# Substitutions in a nanobody directed at a bacterial response regulator

The target was a two-component system response regulator from Myxococcales, possibly a single domain of the full protein.

Target sequence: MSEKTVLIVDDDATFRQVLAGSLRRRGFKVLVAGSVEEGISEAEAWKPDYATVDLVMPGGGLALVEALVQSWPDMRVVVLTGFGSIATAVRAVKLGAVQYLTKPATAAQICAAFLDEEPPEEPAASAEPQNLSLDVLEWEHLQRVLDETGGNVSEAARRLDMHRRTLQRKLRRGAPHEGDRPLSEGGARSK

Starting nanobody (VHH) sequence: QVQLVESGGGSVQAGGSLRLSCAASGSSLSLYDVGWYRQAPGKQRELVAAIRSNGETNYADFVKGRFTISRDNAKNTVYLQMNSLKPEDTAVYYCKAIPADTRNPDDPIGYWGQGTQVTVSS

The predicted pose of the binder on its target:
Amino acid sequence: MSEKTVLIVDDDATFRQVLAGSLRRRGFKVLVAGSVEEGISEAEAWKPDYATVDLVMPGGGLALVEALVQSWPDMRVVVLTGFGSIATAVRAVKLGAVQYLTKPATAAQICAAFLDEEPPEEPAASAEPQNLSLDVLEWEHLQRVLDETGGNVSEAARRLDMHRRTLQRKLRRGAPHEGDRPLSEGGARSK
Amino acid sequence: QVQLVESGGGSVQAGGSLRLSCAASGSSLSLYDVGWYRQAPGKQRELVAAIRSNGETNYADFVKGRFTISRDNAKNTVYLQMNSLKPEDTAVYYCKAIPADTRNPDDPIGYWGQGTQVTVSS
Repeated sequence: MSEKTVLIVDDDATFRQVLAGSLRRRGFKVLVAGSVEEGISEAEAWKPDYATVDLVMPGGGLALVEALVQSWPDMRVVVLTGFGSIATAVRAVKLGAVQYLTKPATAAQICAAFLDEEPPEEPAASAEPQNLSLDVLEWEHLQRVLDETGGNVSEAARRLDMHRRTLQRKLRRGAPHEGDRPLSEGGARSK
Repeated sequence: QVQLVESGGGSVQAGGSLRLSCAASGSSLSLYDVGWYRQAPGKQRELVAAIRSNGETNYADFVKGRFTISRDNAKNTVYLQMNSLKPEDTAVYYCKAIPADTRNPDDPIGYWGQGTQVTVSS
């Protein structure tokens, strides 16, 4: 009777399904919630040992972290956050979350965080391509922070620790094209 | 897979009692943890009481000993006995079943019934 229960709170149904399957394969009983309110209800019902909380949810993931930690102080809460939300993630840890991780996070990383262990070395656990353009990753990060600030470029620049003018230049350039990488040879390839 | 049907709702005067039933088909409820939830108009769905497959129970604080959750495996049914009802208990009551066994990661996380209305008049 020592099966541990994990509550996953995230409004992304696909992410919830994938993570739930991975945690079940690791022997956890898994509960899911798509909102802050559902998360509180499930925590009250089943008293899970662990929870993951997505900070970027309608209704405020940070408020959920506070409620979980105050009501169930033995629950170990791990925060999952998108790019550019480090200040909010630090706030969540100050409220009592045991750790934060950036998305995408693997079930192995989440389990290590629950137990205060070093994450396993996973050189290619998901077999994901490792040639993703840095420009694409940067663009997605900038867009996420800009959305979090409601389009406030000055606030976004402050959160990204860059000058406002620098952010404005990057936004004016626009989204990078996939495969838009300089080639060292074959300048006639495009024609 | 399990199908759940709630019954036993209705109208009652304050101070009265009702017994809700959550009858299951398609699978034995002995394999599930079961919870009763309620949702009043304009409010969030909230826990009322829960019973695990091993018989352990939990109750929301507002229950204050007025409600009792129980399980009858022979009838494949979970009950909610509600006593000393108050007008604020007026809501739609739902049961939810969650598999107690995590062996198959492709199983649905949980199953809901359609709900039964409880109305408590002053």

Residues are numbered sequentially along each chain, not by an antibody scheme. The site comprised a target strand, Lys29 to Val32, between a helix carrying Arg24 and Arg25 and another carrying Glu42, Ala45 and Trp46. The starting binder met the first helix through CDR3, the strand through CDR1 and CDR3, and the second helix through its framework and all three CDRs.

All structures and binding outcomes described here were computed rather than measured. Each trial was compared with its parent, the best design up to that point.

## Trial 1: Gly35His/Asp106Leu

The binder bearing Gly35His/Asp106Leu was predicted to bind far worse than the parent and was discarded. Gly35 in CDR1 had only grazed target Trp46, as Asp106 in CDR3 had grazed target Arg24. The variant could not be placed reliably. Histidine may have lacked room, but the effects of the two substitutions could not be separated.

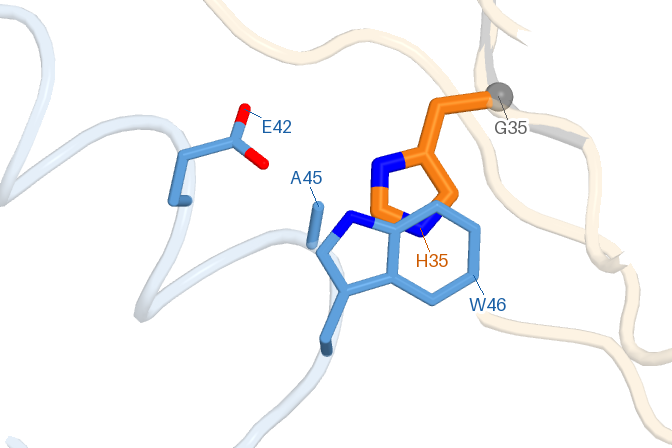
Gly35His overlaid on the parent's pose, with the old side chain in gray, the new one in orange, and target Glu42, Ala45 and Trp46 in blue. Here and below, any dashes link polar atoms that lie close in one sampled model; only those that persist from model to model count as bonds in the text.

## Trial 2: Ala50Ile

Ala50Ile was predicted to reduce affinity sharply, so the parent was retained. The methyl group of Ala50, in CDR2, had rested against target Trp46. No dependable complex emerged with isoleucine, suggesting that this space could not accommodate a larger, branched side chain.

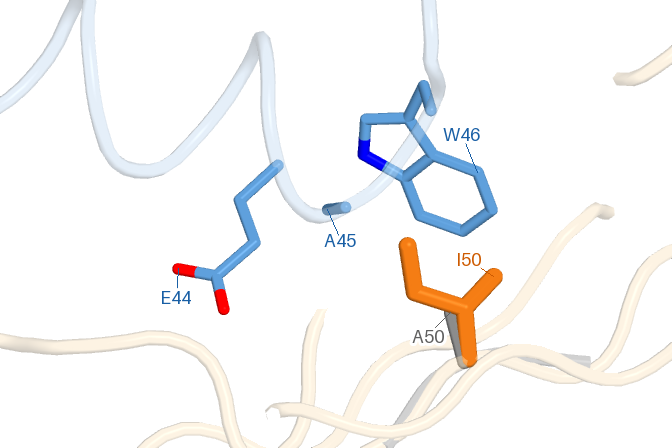
Ala50Ile overlaid on the parent's pose, beside target Glu44, Ala45 and Trp46.

## Trial 3: Asp33Glu/Ile109Ser

After Asp33Glu/Ile109Ser, the binder was expected to hold the target more loosely than the parent, which was kept. Asp33 in CDR1 had formed a salt bridge with target Lys29 and touched Trp46, while Ile109 in CDR3 had covered target Leu31 and Val32. The new binding mode was uncertain. The longer glutamate may have fitted poorly, or serine may have sacrificed hydrophobic contact.

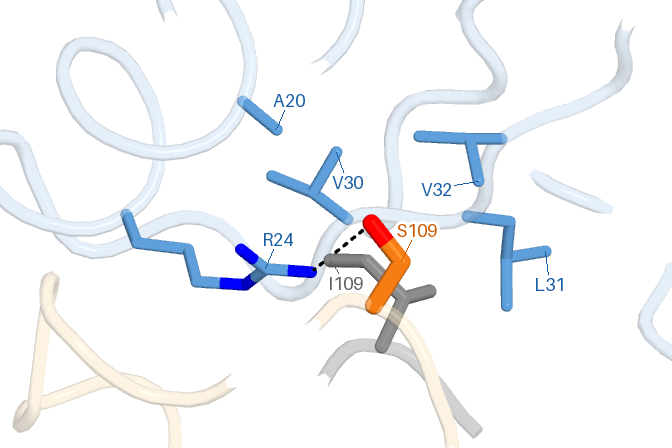
Ile109Ser beside target Ala20, Arg24, Val30, Leu31 and Val32.

## Trial 4: Ile109Val

The binder bearing Ile109Val was predicted to bind better than the parent and replaced it. Valine still lay against target Leu31 and Val32, although the backbone of binder Asn104 lost its hydrogen bond to target Arg24. A smaller hydrophobic residue may have fitted the strand more comfortably, but the contacts alone did not explain the gain.

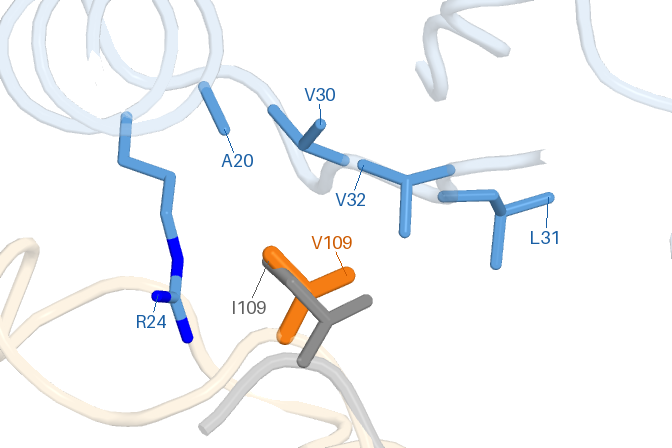
Ile109Val beside target Ala20, Arg24, Val30, Leu31 and Val32.

## Trial 5: Arg52Trp/Gly110Asp

Relative to the parent, Arg52Trp/Gly110Asp was predicted to enhance affinity, and both substitutions were carried forward. Arg52 in CDR2 had contacted target Trp46 and hydrogen-bonded to its backbone, but had also placed a positive charge near target Lys29. Tryptophan kept the packing without the hydrogen bond or the charge. In CDR3, Asp110 brushed target Val32 where glycine had made no stable contact, and elsewhere binder Leu47 lost contact with target Glu44. Aromatic packing and relief of repulsion were plausible causes, though neither substitution was tested alone.

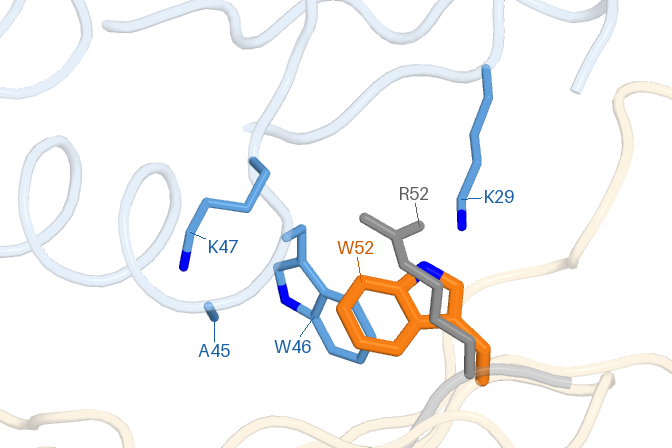
Arg52Trp beside target Lys29, Ala45, Trp46 and Lys47.

## Trial 6: Ser28Ile/Asp101Thr

After Ser28Ile/Asp101Thr, the modelled binder held the target more tightly, and it became the new parent. Position 28 in CDR1 made no lasting contact with either side chain, and position 101 in CDR3 only skimmed target Glu3 before and after. Removing a negative charge near that glutamate may have helped, but the contacts offered no clear explanation.

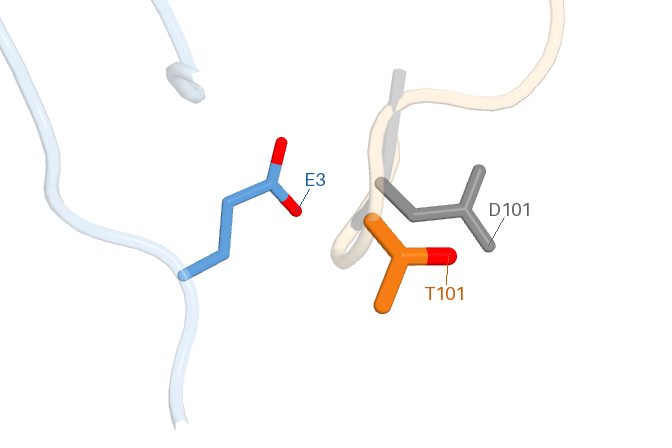
Asp101Thr beside target Glu3.

## Trial 7: Lys96Ile/Asp106Ser

The binder bearing Lys96Ile/Asp106Ser was predicted to bind much worse than the parent and was dropped. In the parent's CDR3, Lys96 formed a salt bridge with target Glu42, and Asp106 by now formed another with target Arg25. Neutral replacements could sustain neither, which probably explains why no credible complex was obtained.

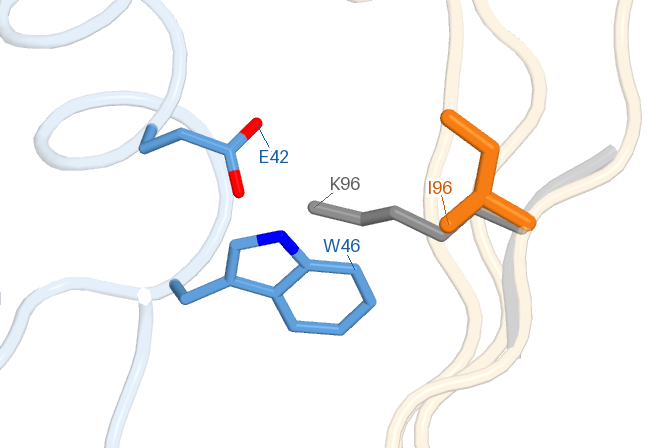
Lys96Ile overlaid on the parent's pose, beside target Glu42 and Trp46.

## Trial 8: Pro105Leu/Val109Asn

Pro105Leu/Val109Asn greatly reduced predicted affinity, leaving the parent in place. Pro105 in CDR3 had nestled against target Arg24 and Arg25, with its backbone hydrogen-bonded to Arg24, whereas leucine made no persistent contact. Asn109 gave up valine's packing against target Val32 and only grazed Arg24. The binder shifted, bringing its Pro108 onto target Arg24 but breaking its Asp106 salt bridge and the hydrogen bond from its Asp107 backbone to Arg24. Proline's rigidity and valine's hydrophobicity may both have helped to seat the loop.

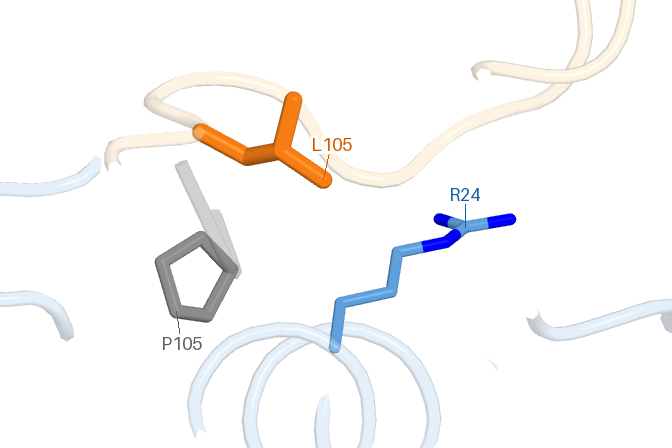
Pro105Leu beside target Arg24, with the parent overlaid on the variant's pose.

## Trial 9: Ile98Arg/Thr102His

After Ile98Arg/Thr102His, the binder was predicted to hold on about as tightly as the parent, and these CDR3 substitutions were not adopted. Ile98 had contacted target Lys29, Leu31 and Trp46; arginine retained only the Leu31 packing and brought a like charge near Lys29. His102 lay against target Arg24, as threonine had. The contacts did not reveal why these apparent costs were tolerated.

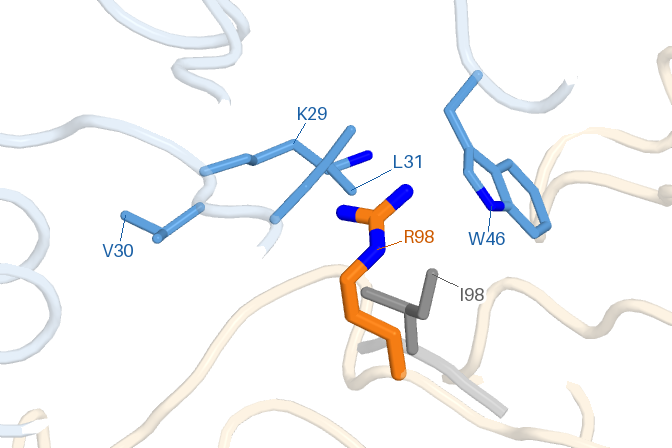
Ile98Arg beside target Lys29, Val30, Leu31 and Trp46.

## Trial 10: Ala100Lys/Asp107Ser

The binder bearing Ala100Lys/Asp107Ser was computed to bind far worse than the parent and was set aside. In CDR3, Ala100 had lightly touched target Glu3 and Lys29, and the Asp107 backbone had bonded to target Arg24. Lysine may have been repelled by Lys29, or serine may have removed a useful charge near Arg24, but no trustworthy structure was available to decide.

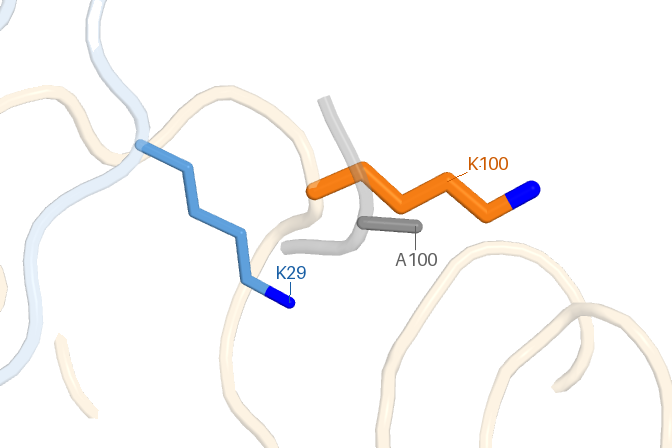
Ala100Lys overlaid on the parent's pose, beside target Lys29.

## Trial 11: Gly35Arg/Val109Phe

Compared with the parent, Gly35Arg/Val109Phe was predicted to weaken binding severely and was rejected. It introduced bulky side chains where Gly35 had approached target Trp46 and Val109 had met target Val32. The variant's placement was unresolved, although crowding at either position was plausible.

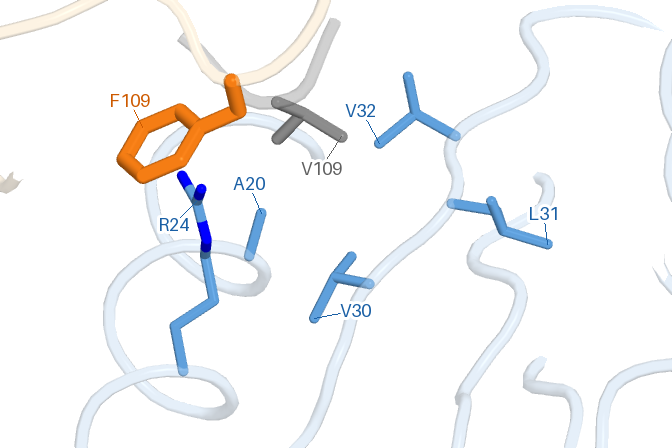
Val109Phe overlaid on the parent's pose, beside target Ala20, Arg24, Val30, Leu31 and Val32.

## Trial 12: Pro105Lys/Asp110Asn

After Pro105Lys/Asp110Asn, the binder was expected to hold on far more loosely, and the parent stood. Lys105 exchanged proline's contacts with target Arg24 and Arg25 for a backbone hydrogen bond to target Gln17, and binder Asp106 lost its salt bridge. Meanwhile, Asn110 bonded to the backbone of target Val30, binder Pro99 met target Arg24, and binder Val109 touched target Ala20 and bonded through its backbone to Arg24. These new contacts apparently could not replace the original loop arrangement.

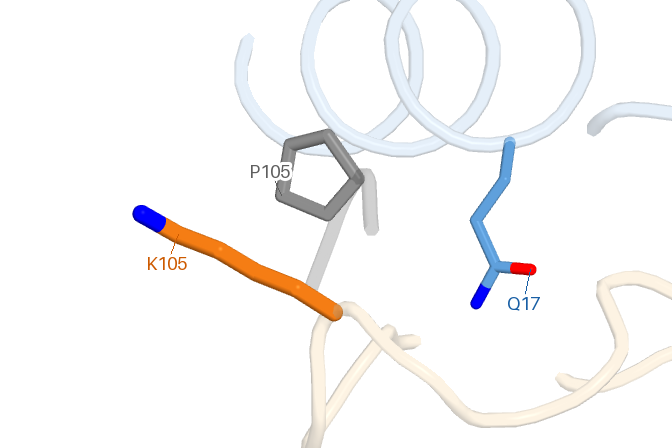
Pro105Lys beside target Gln17, with the parent overlaid on the variant's pose.

## Trial 13: Ala50Leu/Asp106Val

The binder bearing Ala50Leu/Asp106Val was predicted to bind much worse than the parent and was not kept. No convincing binding mode was found. Leucine probably crowded target Trp46, as proposed for isoleucine at this position, while valine could not maintain the salt bridge to target Arg25.

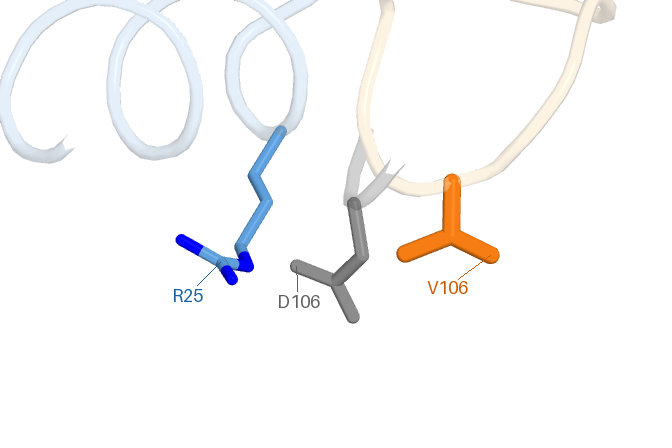
Asp106Val overlaid on the parent's pose, beside target Arg25.

## Trial 14: Gly35Val/Thr101Lys

Gly35Val/Thr101Lys lowered predicted affinity far below the parent's and was discarded. The original residues had made only glancing contacts, with target Trp46 and Glu3 respectively. Although lysine might have complemented Glu3, the variant had no reliable placement. Together with the histidine and arginine variants, this suggested little room at binder position 35.

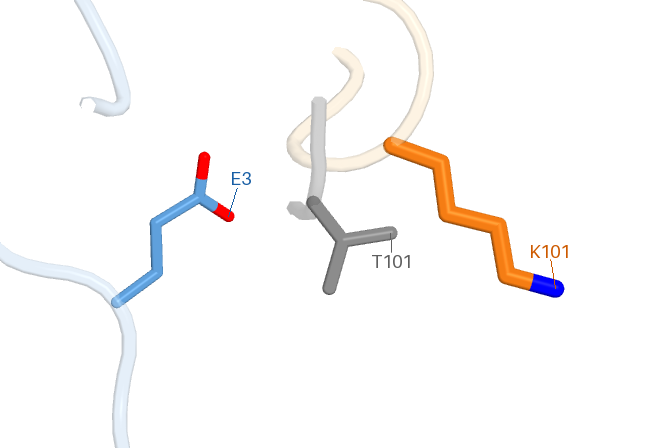
Thr101Lys overlaid on the parent's pose, beside target Glu3.

## Trial 15: Ile51Val/Ile98Pro

After Ile51Val/Ile98Pro, the binder was predicted to hold on much more loosely than the parent, which was retained. Ile51 in CDR2 had scarcely reached target Trp46, whereas Ile98 had spanned target Lys29, Leu31 and Trp46. The new complex was too uncertain to interpret. Since arginine had been tolerated at position 98, proline's constraint on the backbone was a plausible cause.

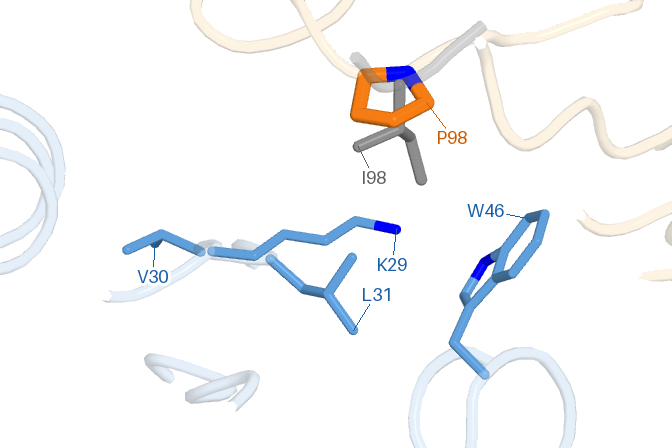
Ile98Pro overlaid on the parent's pose, beside target Lys29, Val30, Leu31 and Trp46.

## Ser28Ile/Arg52Trp/Asp101Thr/Ile109Val/Gly110Asp

The best design overall arose in trial 6 and combined these substitutions. It was predicted to bind far better than the starting nanobody, with moderate confidence in the modelled interface.

Final sequence: QVQLVESGGGSVQAGGSLRLSCAASGSILSLYDVGWYRQAPGKQRELVAAIWSNGETNYADFVKGRFTISRDNAKNTVYLQMNSLKPEDTAVYYCKAIPATTRNPDDPVDYWGQGTQVTVSS

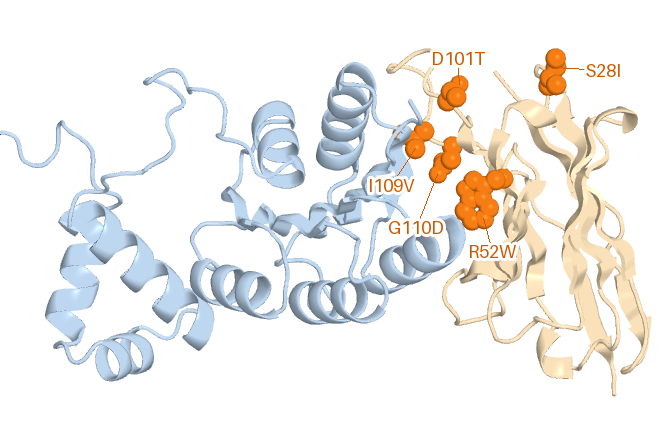
The final complex, with the target in pale blue, the binder in pale orange and side chains differing from the start as orange spheres.

The predictions favored a binder that surrounded target Trp46 with a small Ala50, an aromatic Trp52, an aliphatic Ile98 and a hydrogen-bonding Tyr37, while its Asn58 bonded to the neighboring target backbone. They also favored complementary charges, with binder Asp33, Lys96 and Asp106 paired with target Lys29, Glu42 and Arg25. In CDR3, the preferred arrangement held Pro105 and the Asp107 backbone against target Arg24, and a compact hydrophobic valine at position 109 against target Val32.

The predictions argued against added bulk at binder positions 35 and 50, loss of the salt bridges, replacement of Pro105, proline at position 98, and polar or aromatic residues at position 109. Only Ala50Ile and Ile109Val were tested alone, so the other preferences remained inferences from paired substitutions and modelled contacts.